# Mutations at the interface of a nanobody with an ArsR family regulator

The starting design was a nanobody (VHH) modelled against a bacterial DNA-binding transcriptional regulator of the ArsR family.

Target sequence: MENKSASKALSALGQETRLRVFRLLVQAGRGGKLAGDIAQELALPGATLSFHLKELGTAGLINAEQRGRTICYRADFQAMNALLAYLTENCCAGDDGCAGDMRC

Starting nanobody sequence: QVQLVESGGGLVQAGGSLRLSCAASGRTSSIESYGWFRQAQGKEREFVATIERSDGSTYYTNSVKGRFTISRDDATNTVYLQMNSLKPEDTAIYYCAAEEPSDDYGGDPEDYYKYWGQGTQVTVSS

The predicted pose of the binder on its target:
Amino acid sequence: MENKSASKALSALGQETRLRVFRLLVQAGRGGKLAGDIAQELALPGATLSFHLKELGTAGLINAEQRGRTICYRADFQAMNALLAYLTENCCAGDDGCAGDMRC
Amino acid sequence: QVQLVESGGGLVQAGGSLRLSCAASGRTSSIESYGWFRQAQGKEREFVATIERSDGSTYYTNSVKGRFTISRDDATNTVYLQMNSLKPEDTAIYYCAAEEPSDDYGGDPEDYYKYWGQGTQVTVSS
Repeated sequence: MENKSASKALSALGQETRLRVFRLLVQAGRGGKLAGDIAQELALPGATLSFHLKELGTAGLINAEQRGRTICYRADFQAMNALLAYLTENCCAGDDGCAGDMRC
Repeated sequence: QVQLVESGGGLVQAGGSLRLSCAASGRTSSIESYGWFRQAQGKEREFVATIERSDGSTYYTNSVKGRFTISRDDATNTVYLQMNSLKPEDTAIYYCAAEEPSDDYGGDPEDYYKYWGQGTQVTVSS
């Protein structure tokens, strides 16, 4: 994962409502949730939710599947795991500096 | 069943400020949110800002965040867009829109707005 892609993902998650939406989809697992169920559970207007889902989708954090007149959303677990791996990659590789023996 | 009338558009110098108003009338009790959209010549209409009726939560497109403020006066059913630090890129027709509850979810945010005003022109000169 490149630094630019990680920055986009973190920017998308750095908003309270988008973080709540993403966490809900992570907890739903691979089955995902219908857009209407997300809106109801989070008490969001449809337009507000649609805006946030678009931001998460553009950042590569979720996927959408059309089901008739509604859409099923899923967290992209590969993208999520790639972001976590990028953030922790080479953790403390330079560890011998001013702060002494600190652990990651 | 809901009518929206914008006002307050005009010509302003770059760096200036303008306040748009949107008077809502009719059966406004069913409205979940109000929004502002804009359309520059030769471009698609784009989302600017939205305000939720229930708790007043606001959301902005990135290009206006920190410069524009959406607000609503419950007593008058009037939605405002305060536009500060205006740039030539903000030149557009600005539309007020209103969302009713829907059991169809997904797609673009614009698709949720059932009622639209006539638009008001904002021109920012350099």

Numbering is sequential along each chain, with no antibody scheme. Structures and outcomes were computed rather than measured, so every effect reflects how a predicted interface scored.

The nanobody sat mainly on the target helix running from Gly46 to Glu55. In CDR3, Glu99, Gly107, Pro109, Tyr112 and Tyr113 met this helix, Tyr105 reached a neighbouring one, and Asp104 formed a salt bridge with target Arg69. CDR2 covered target Pro45, Thr48 and His52, while framework Phe47 lay against target Phe51.

## E99I + D108K

Binder Glu99 hydrogen-bonded to the backbone of target Gly46 and Ala47, whereas Asp108 only grazed target Ser50 and Lys54. The variant ranked worse than the starting design. It yielded no reliable pose, perhaps because isoleucine cannot accept hydrogen bonds from the exposed backbone amides at the start of a helix.

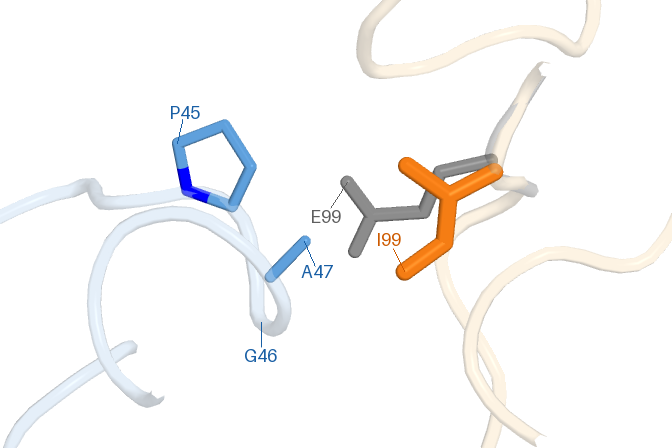
E99I overlaid on the earlier pose near target Pro45, Gly46 and Ala47, with the old side chain gray, the new one orange and target residues blue. Each close-up shows one of several predicted models, with close polar atoms joined by dashes; a bond that most other predictions lack is treated as absent in the text.

## E99W + Y112W

Glu99 was changed together with Tyr112, which rested on target Gly46, Ala47 and Ser50. The result was a predicted loss, and the starting design stood. No dependable complex emerged; the missing carboxylate or the bulk of two indoles could have been responsible.

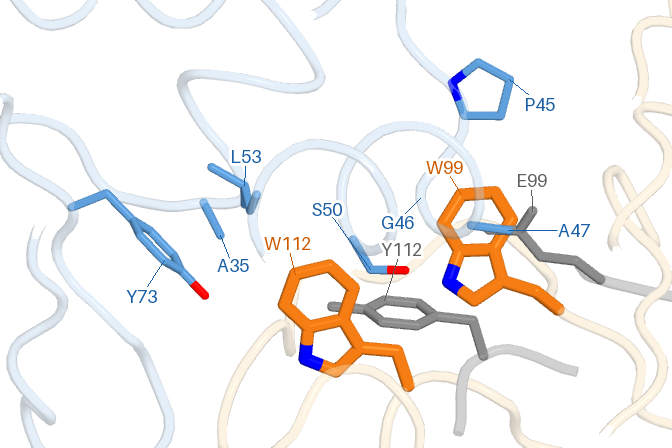
Y112W and E99W near target Gly46, Ala47 and Ser50.

## D104Y

This mutation removed the acid paired with target Arg69. The variant was superior by the score and became the running best. Tyr104 barely reached Arg69, but binder Tyr105 gained a backbone-to-backbone hydrogen bond with it and packed on target Thr70, leaving Gly46. The benefit may therefore have come from repositioning the loop.

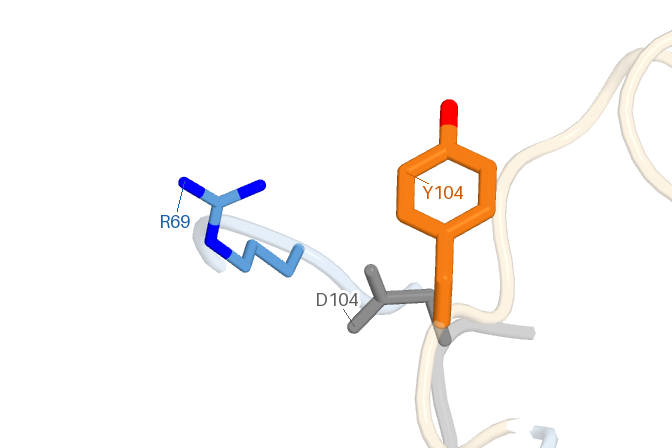
D104Y beside target Arg69.

## E52P + G107M

Binder Glu52 touched target Pro45 and hydrogen-bonded to Thr48, while the Gly107 backbone bonded to target Ser50. Together the mutations brought a predicted gain and were kept. Both hydrogen bonds disappeared, but Pro52 still met Pro45, and Met107 reached target strand residues Ala64 and Ile71. Binder Tyr59 shifted from target Thr48 towards Phe51 and Glu55. The added nonpolar packing plausibly outweighed the lost bonds.

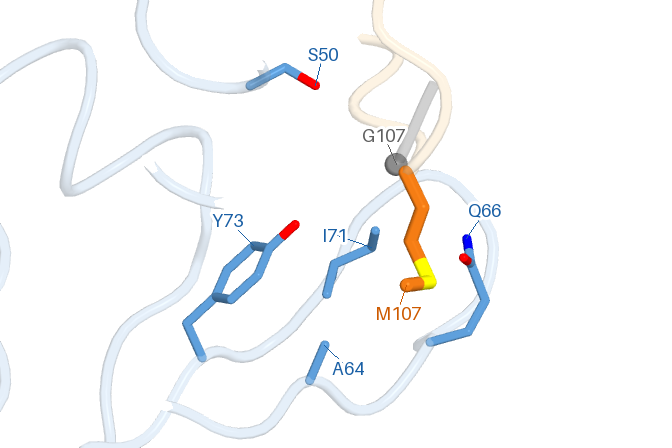
G107M among target Ser50, Ala64, Gln66, Ile71 and Tyr73.

## Y105S + P109Y

Tyr105 covered target Ala35, Gly36, Ala39 and Thr70, and Pro109 lay on target Ser50, Phe51 and Lys54. This pair ranked worse than the running best. Ser105 only skimmed the surface, Tyr109 missed Lys54, and binder Asp103 and Tyr104 lost contacts they had developed with target Arg69. Serine was probably too small to replace the ring.

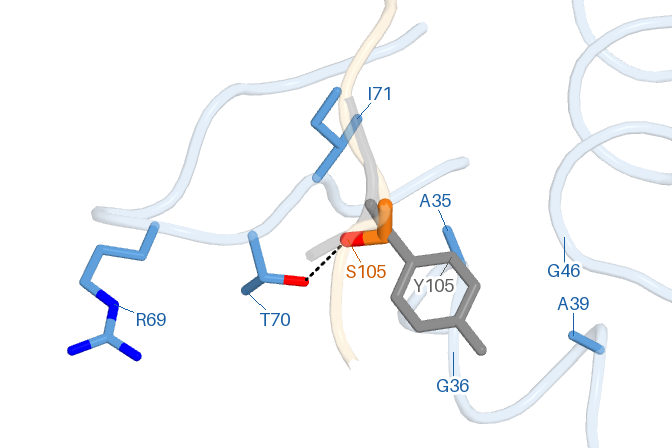
Y105S near target Ala35, Gly36, Ala39 and Thr70.

## Y105Q + Y113W

Tyr105 was replaced again, along with Tyr113, which contacted target Ala47 and Phe51. A large predicted loss followed. Without a trustworthy pose, the contacts could not explain it or separate the two mutations.

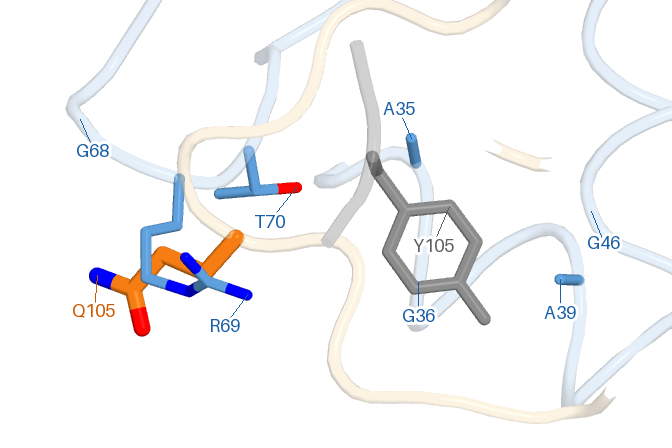
Y105Q overlaid on the earlier pose near target Ala35, Gly36, Ala39 and Thr70.

## Y104D + P109G

Tyr104, now resting on target Arg69, reverted to aspartate, and Pro109 on the central target helix became glycine. The variant was inferior by the score and was dropped. Gly109 made a backbone hydrogen bond to target Ser50 but lacked proline's packing. Asp104 scarcely touched Arg69, which also lost its bonds to binder Asp103 and Tyr105, consistent with the earlier advantage of tyrosine at 104.

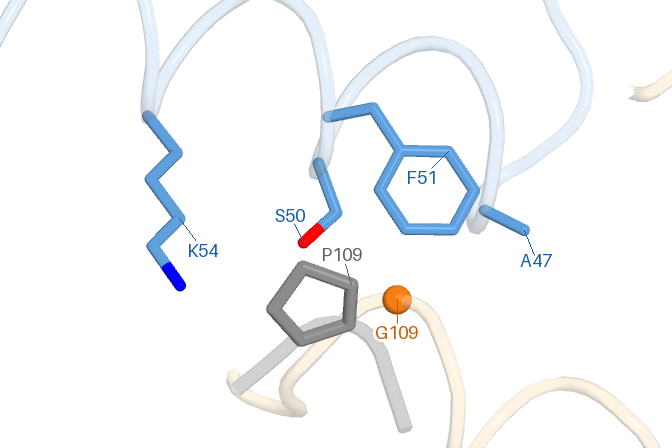
P109G beside target Ser50, Phe51 and Lys54.

## E32V + Y59E

Glu32 in CDR1 touched target Pro45; Tyr59 lay on target Phe51 and His52 and hydrogen-bonded to Glu55. The ranking was essentially unchanged, and neither mutation was kept. Val32 hardly met Pro45, while Glu59 retained the packing and bonded to His52 instead. A new salt bridge from binder Asp108 to target Lys54 may have offset packing lost by Tyr105 and Pro109.

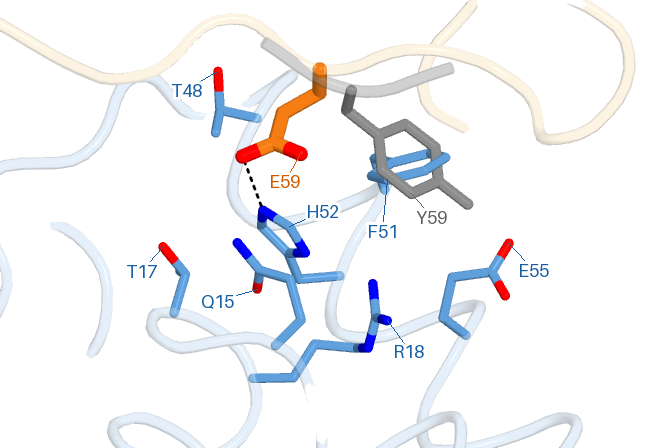
Y59E near target Phe51, His52 and Glu55.

## Y105W + P109H

These mutations replaced the ring over target Ala35 and Gly36 and the proline against target Ser50, Phe51 and Lys54. The variant ranked far worse. It could not be placed with confidence, so the loss could not be assigned to either mutation alone.

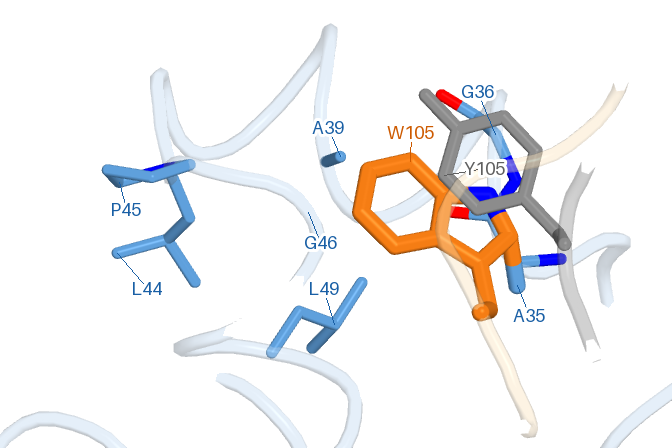
Y105W near target Ala35, Gly36, Ala39 and Gly46.

## Y104F + Y105F

Hydroxyls were removed from Tyr104, on target Arg69, and Tyr105, on the patch around target Gly36. The variant scored about level with the running best, which stayed in place. Both rings kept most of their contacts, although Phe105 missed target Ala39, suggesting that the hydroxyls contributed little.

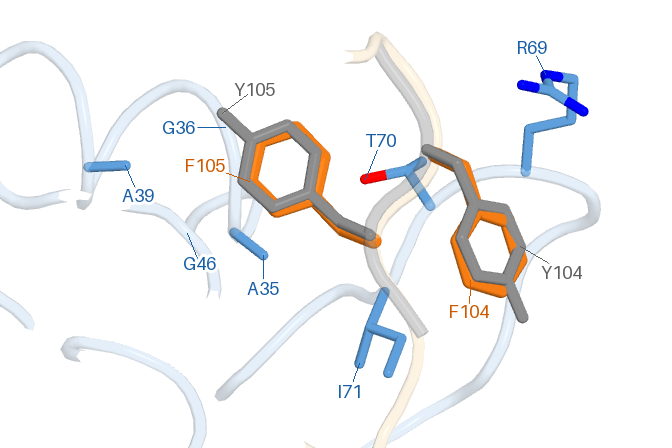
Y105F and Y104F near target Ala35, Gly36, Arg69 and Thr70.

## Y59F + G106Y

Tyr59 held its hydrogen bond to target Glu55, whereas Gly106 merely brushed target Ser50 and Ile71. The combination ranked better and was carried forward. Phe59 packed on target Phe51, His52 and Glu55, and the Tyr106 backbone bonded to Ser50. Binder Tyr105 left target Ala39 but gained Ile71 and a backbone hydrogen bond to Gln66, while Met107 reached target Glu65. Closer seating of CDR3 on the strands may explain the gain.

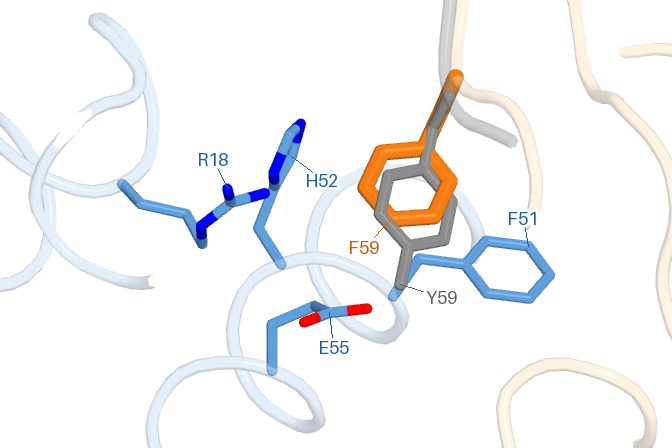
Y59F against target Phe51, His52 and Glu55.

## S33F + E99D

Binder Ser33 touched target Pro45, and Glu99 still engaged the backbone of target Gly46 and Ala47. The variant proved far inferior by the score. Asp99 made no stable target contact, Phe33 lay on Ala47, and binder Pro52 lost Pro45. Aspartate was probably too short to reach the helix, although the new ring may also have interfered.

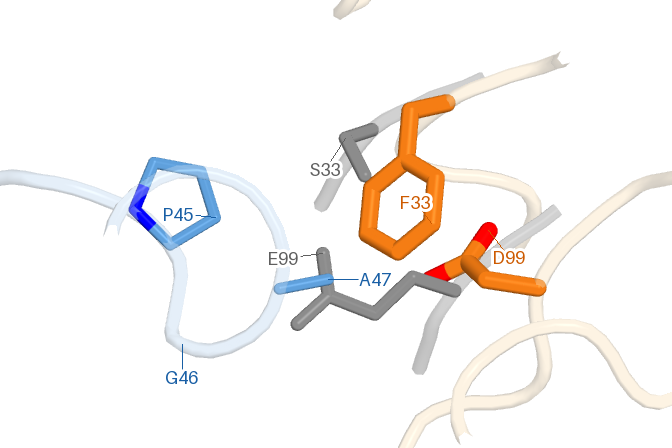
S33F and E99D near target Pro45, Gly46 and Ala47.

## Y113R

Tyr113, lying against target Ala47 and Phe51, was mutated alone. The predicted loss was large. No credible pose remained, suggesting that a flexible, charged side chain could not substitute for a ring on this nonpolar surface.

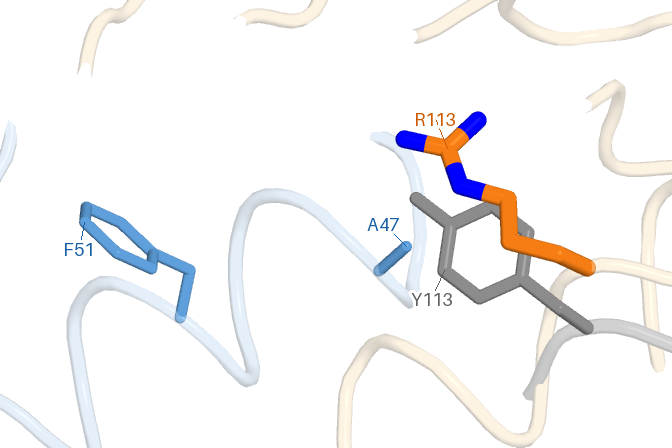
Y113R beside target Ala47 and Phe51.

## P52V

Binder Pro52 packed against target Pro45. Valine left the ranking about where it was and was not adopted. It touched both Pro45 and Thr48, while binder Glu32 replaced Ser33 against Pro45. Either small nonpolar residue apparently suited position 52.

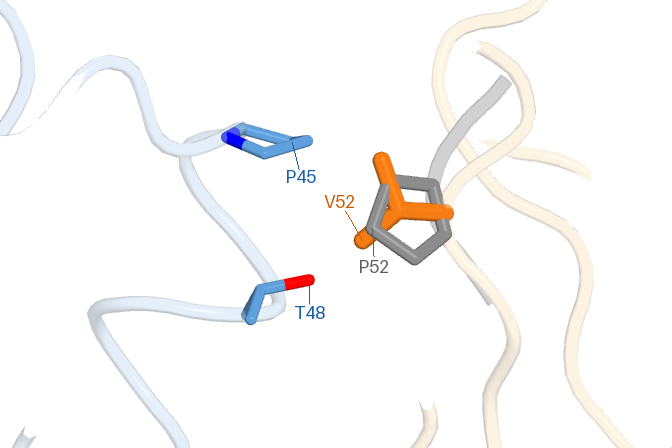
P52V beside target Pro45 and Thr48.

## E32S

In the running best, Glu32 only grazed target Pro45. The mutation made no appreciable difference and was set aside. Ser32 was equally marginal, as expected at the rim of an interface.

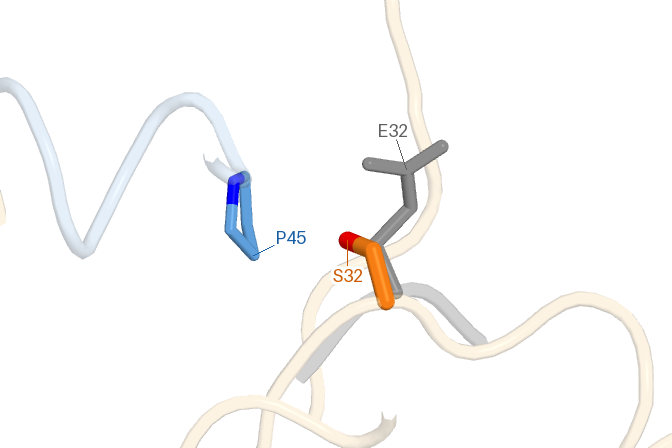
E32S near target Pro45.

## S57R + Y105W

Ser57 in CDR2 barely met target Thr17, Thr48 and His52. Tyr105 spanned target Ala35, Gly36, Thr70 and Ile71, with backbone bonds to Gln66 and Arg69. This pair gave a predicted gain and became the running best. Arg57 hydrogen-bonded to the backbone of target Leu42 and Ala43 and packed on Leu44, a natural role for a long donor near a helix end. Trp105 kept tyrosine's contacts and recovered Ala39, and the Met107 backbone bonded to target Ser50. Either mutation may have helped. The earlier loss with Trp105 thus probably reflected P109H or the different surrounding residues.

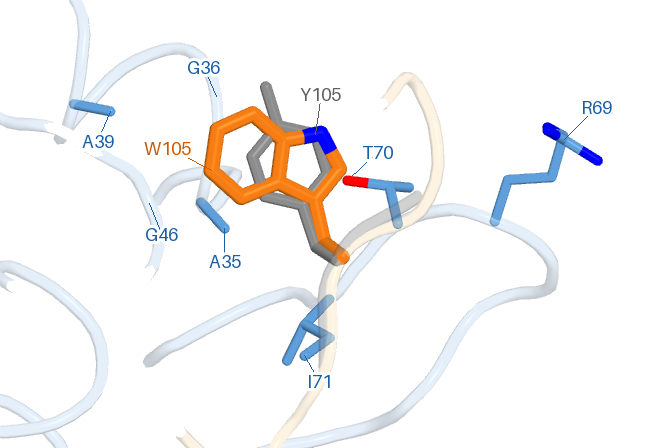
Y105W among target Ala35, Gly36, Ala39, Arg69, Thr70 and Ile71.

## Y106F + Y112L

Tyr106 now only skimmed target Ser50, Ile71 and Tyr73, while Tyr112 covered target Gly46, Ala47 and Ser50. The variant ranked far worse and was discarded. Phe106 remained peripheral, Leu112 held only Ala47, and binder Ser33, Arg57 and Met107 each lost a contact. The missing ring at 112 was the likelier cause, though it was not isolated.

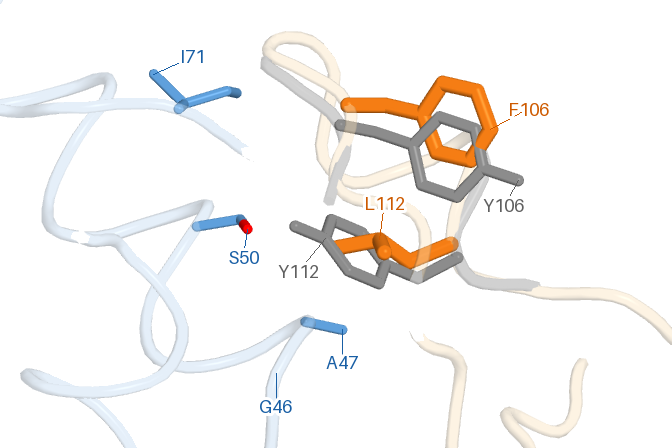
Y112L and Y106F near target Gly46, Ala47, Ser50 and Ile71.

## The final design and what the target wants

The best design overall was the S57R + Y105W variant, carrying E52P + S57R + Y59F + D104Y + Y105W + G106Y + G107M. It ranked far better than the start, and its interface was predicted with confidence.

Final nanobody sequence: QVQLVESGGGLVQAGGSLRLSCAASGRTSSIESYGWFRQAQGKEREFVATIPRSDGRTFYTNSVKGRFTISRDDATNTVYLQMNSLKPEDTAIYYCAAEEPSDYWYMDPEDYYKYWGQGTQVTVSS

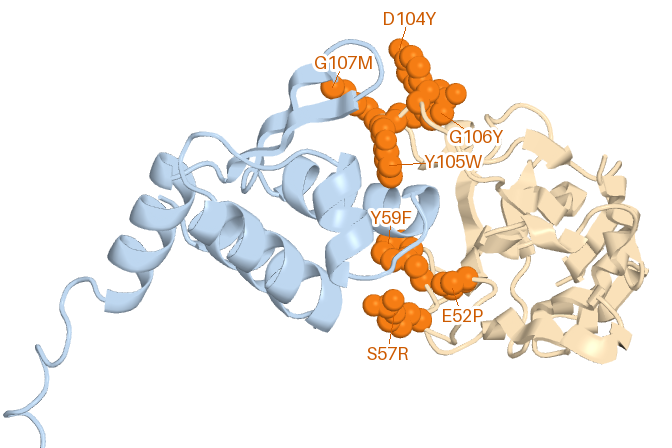
The final complex, with the target pale blue, the binder pale orange and side chains that differ from the start as orange spheres.

The predictions favored a close fit to the central target helix: Glu99 reaching the backbone of target Gly46 and Ala47, Tyr112 and Tyr113 covering its small residues and Phe51, and compact Pro109 against target Ser50, Phe51 and Lys54. Every variant altering one of these binder residues ranked worse, although only Y113R was tested alone.

Around this core, they favored aromatic rings at binder position 104, by target Arg69, and at 105, over target Ala35, Gly36 and Thr70. Better designs also placed methionine at 107 on the target strands, tyrosine at 106, arginine at 57 by the backbone of target Leu42 and Ala43, and a small nonpolar residue at 52 on target Pro45, though these arrived in paired mutations. Binder positions 32 and 59 tolerated varied side chains.

On this evidence, a design should avoid shortening or removing the acid at 99, placing a non-aromatic polar residue at 105, replacing Pro109, or giving up the tyrosines at 112 and 113.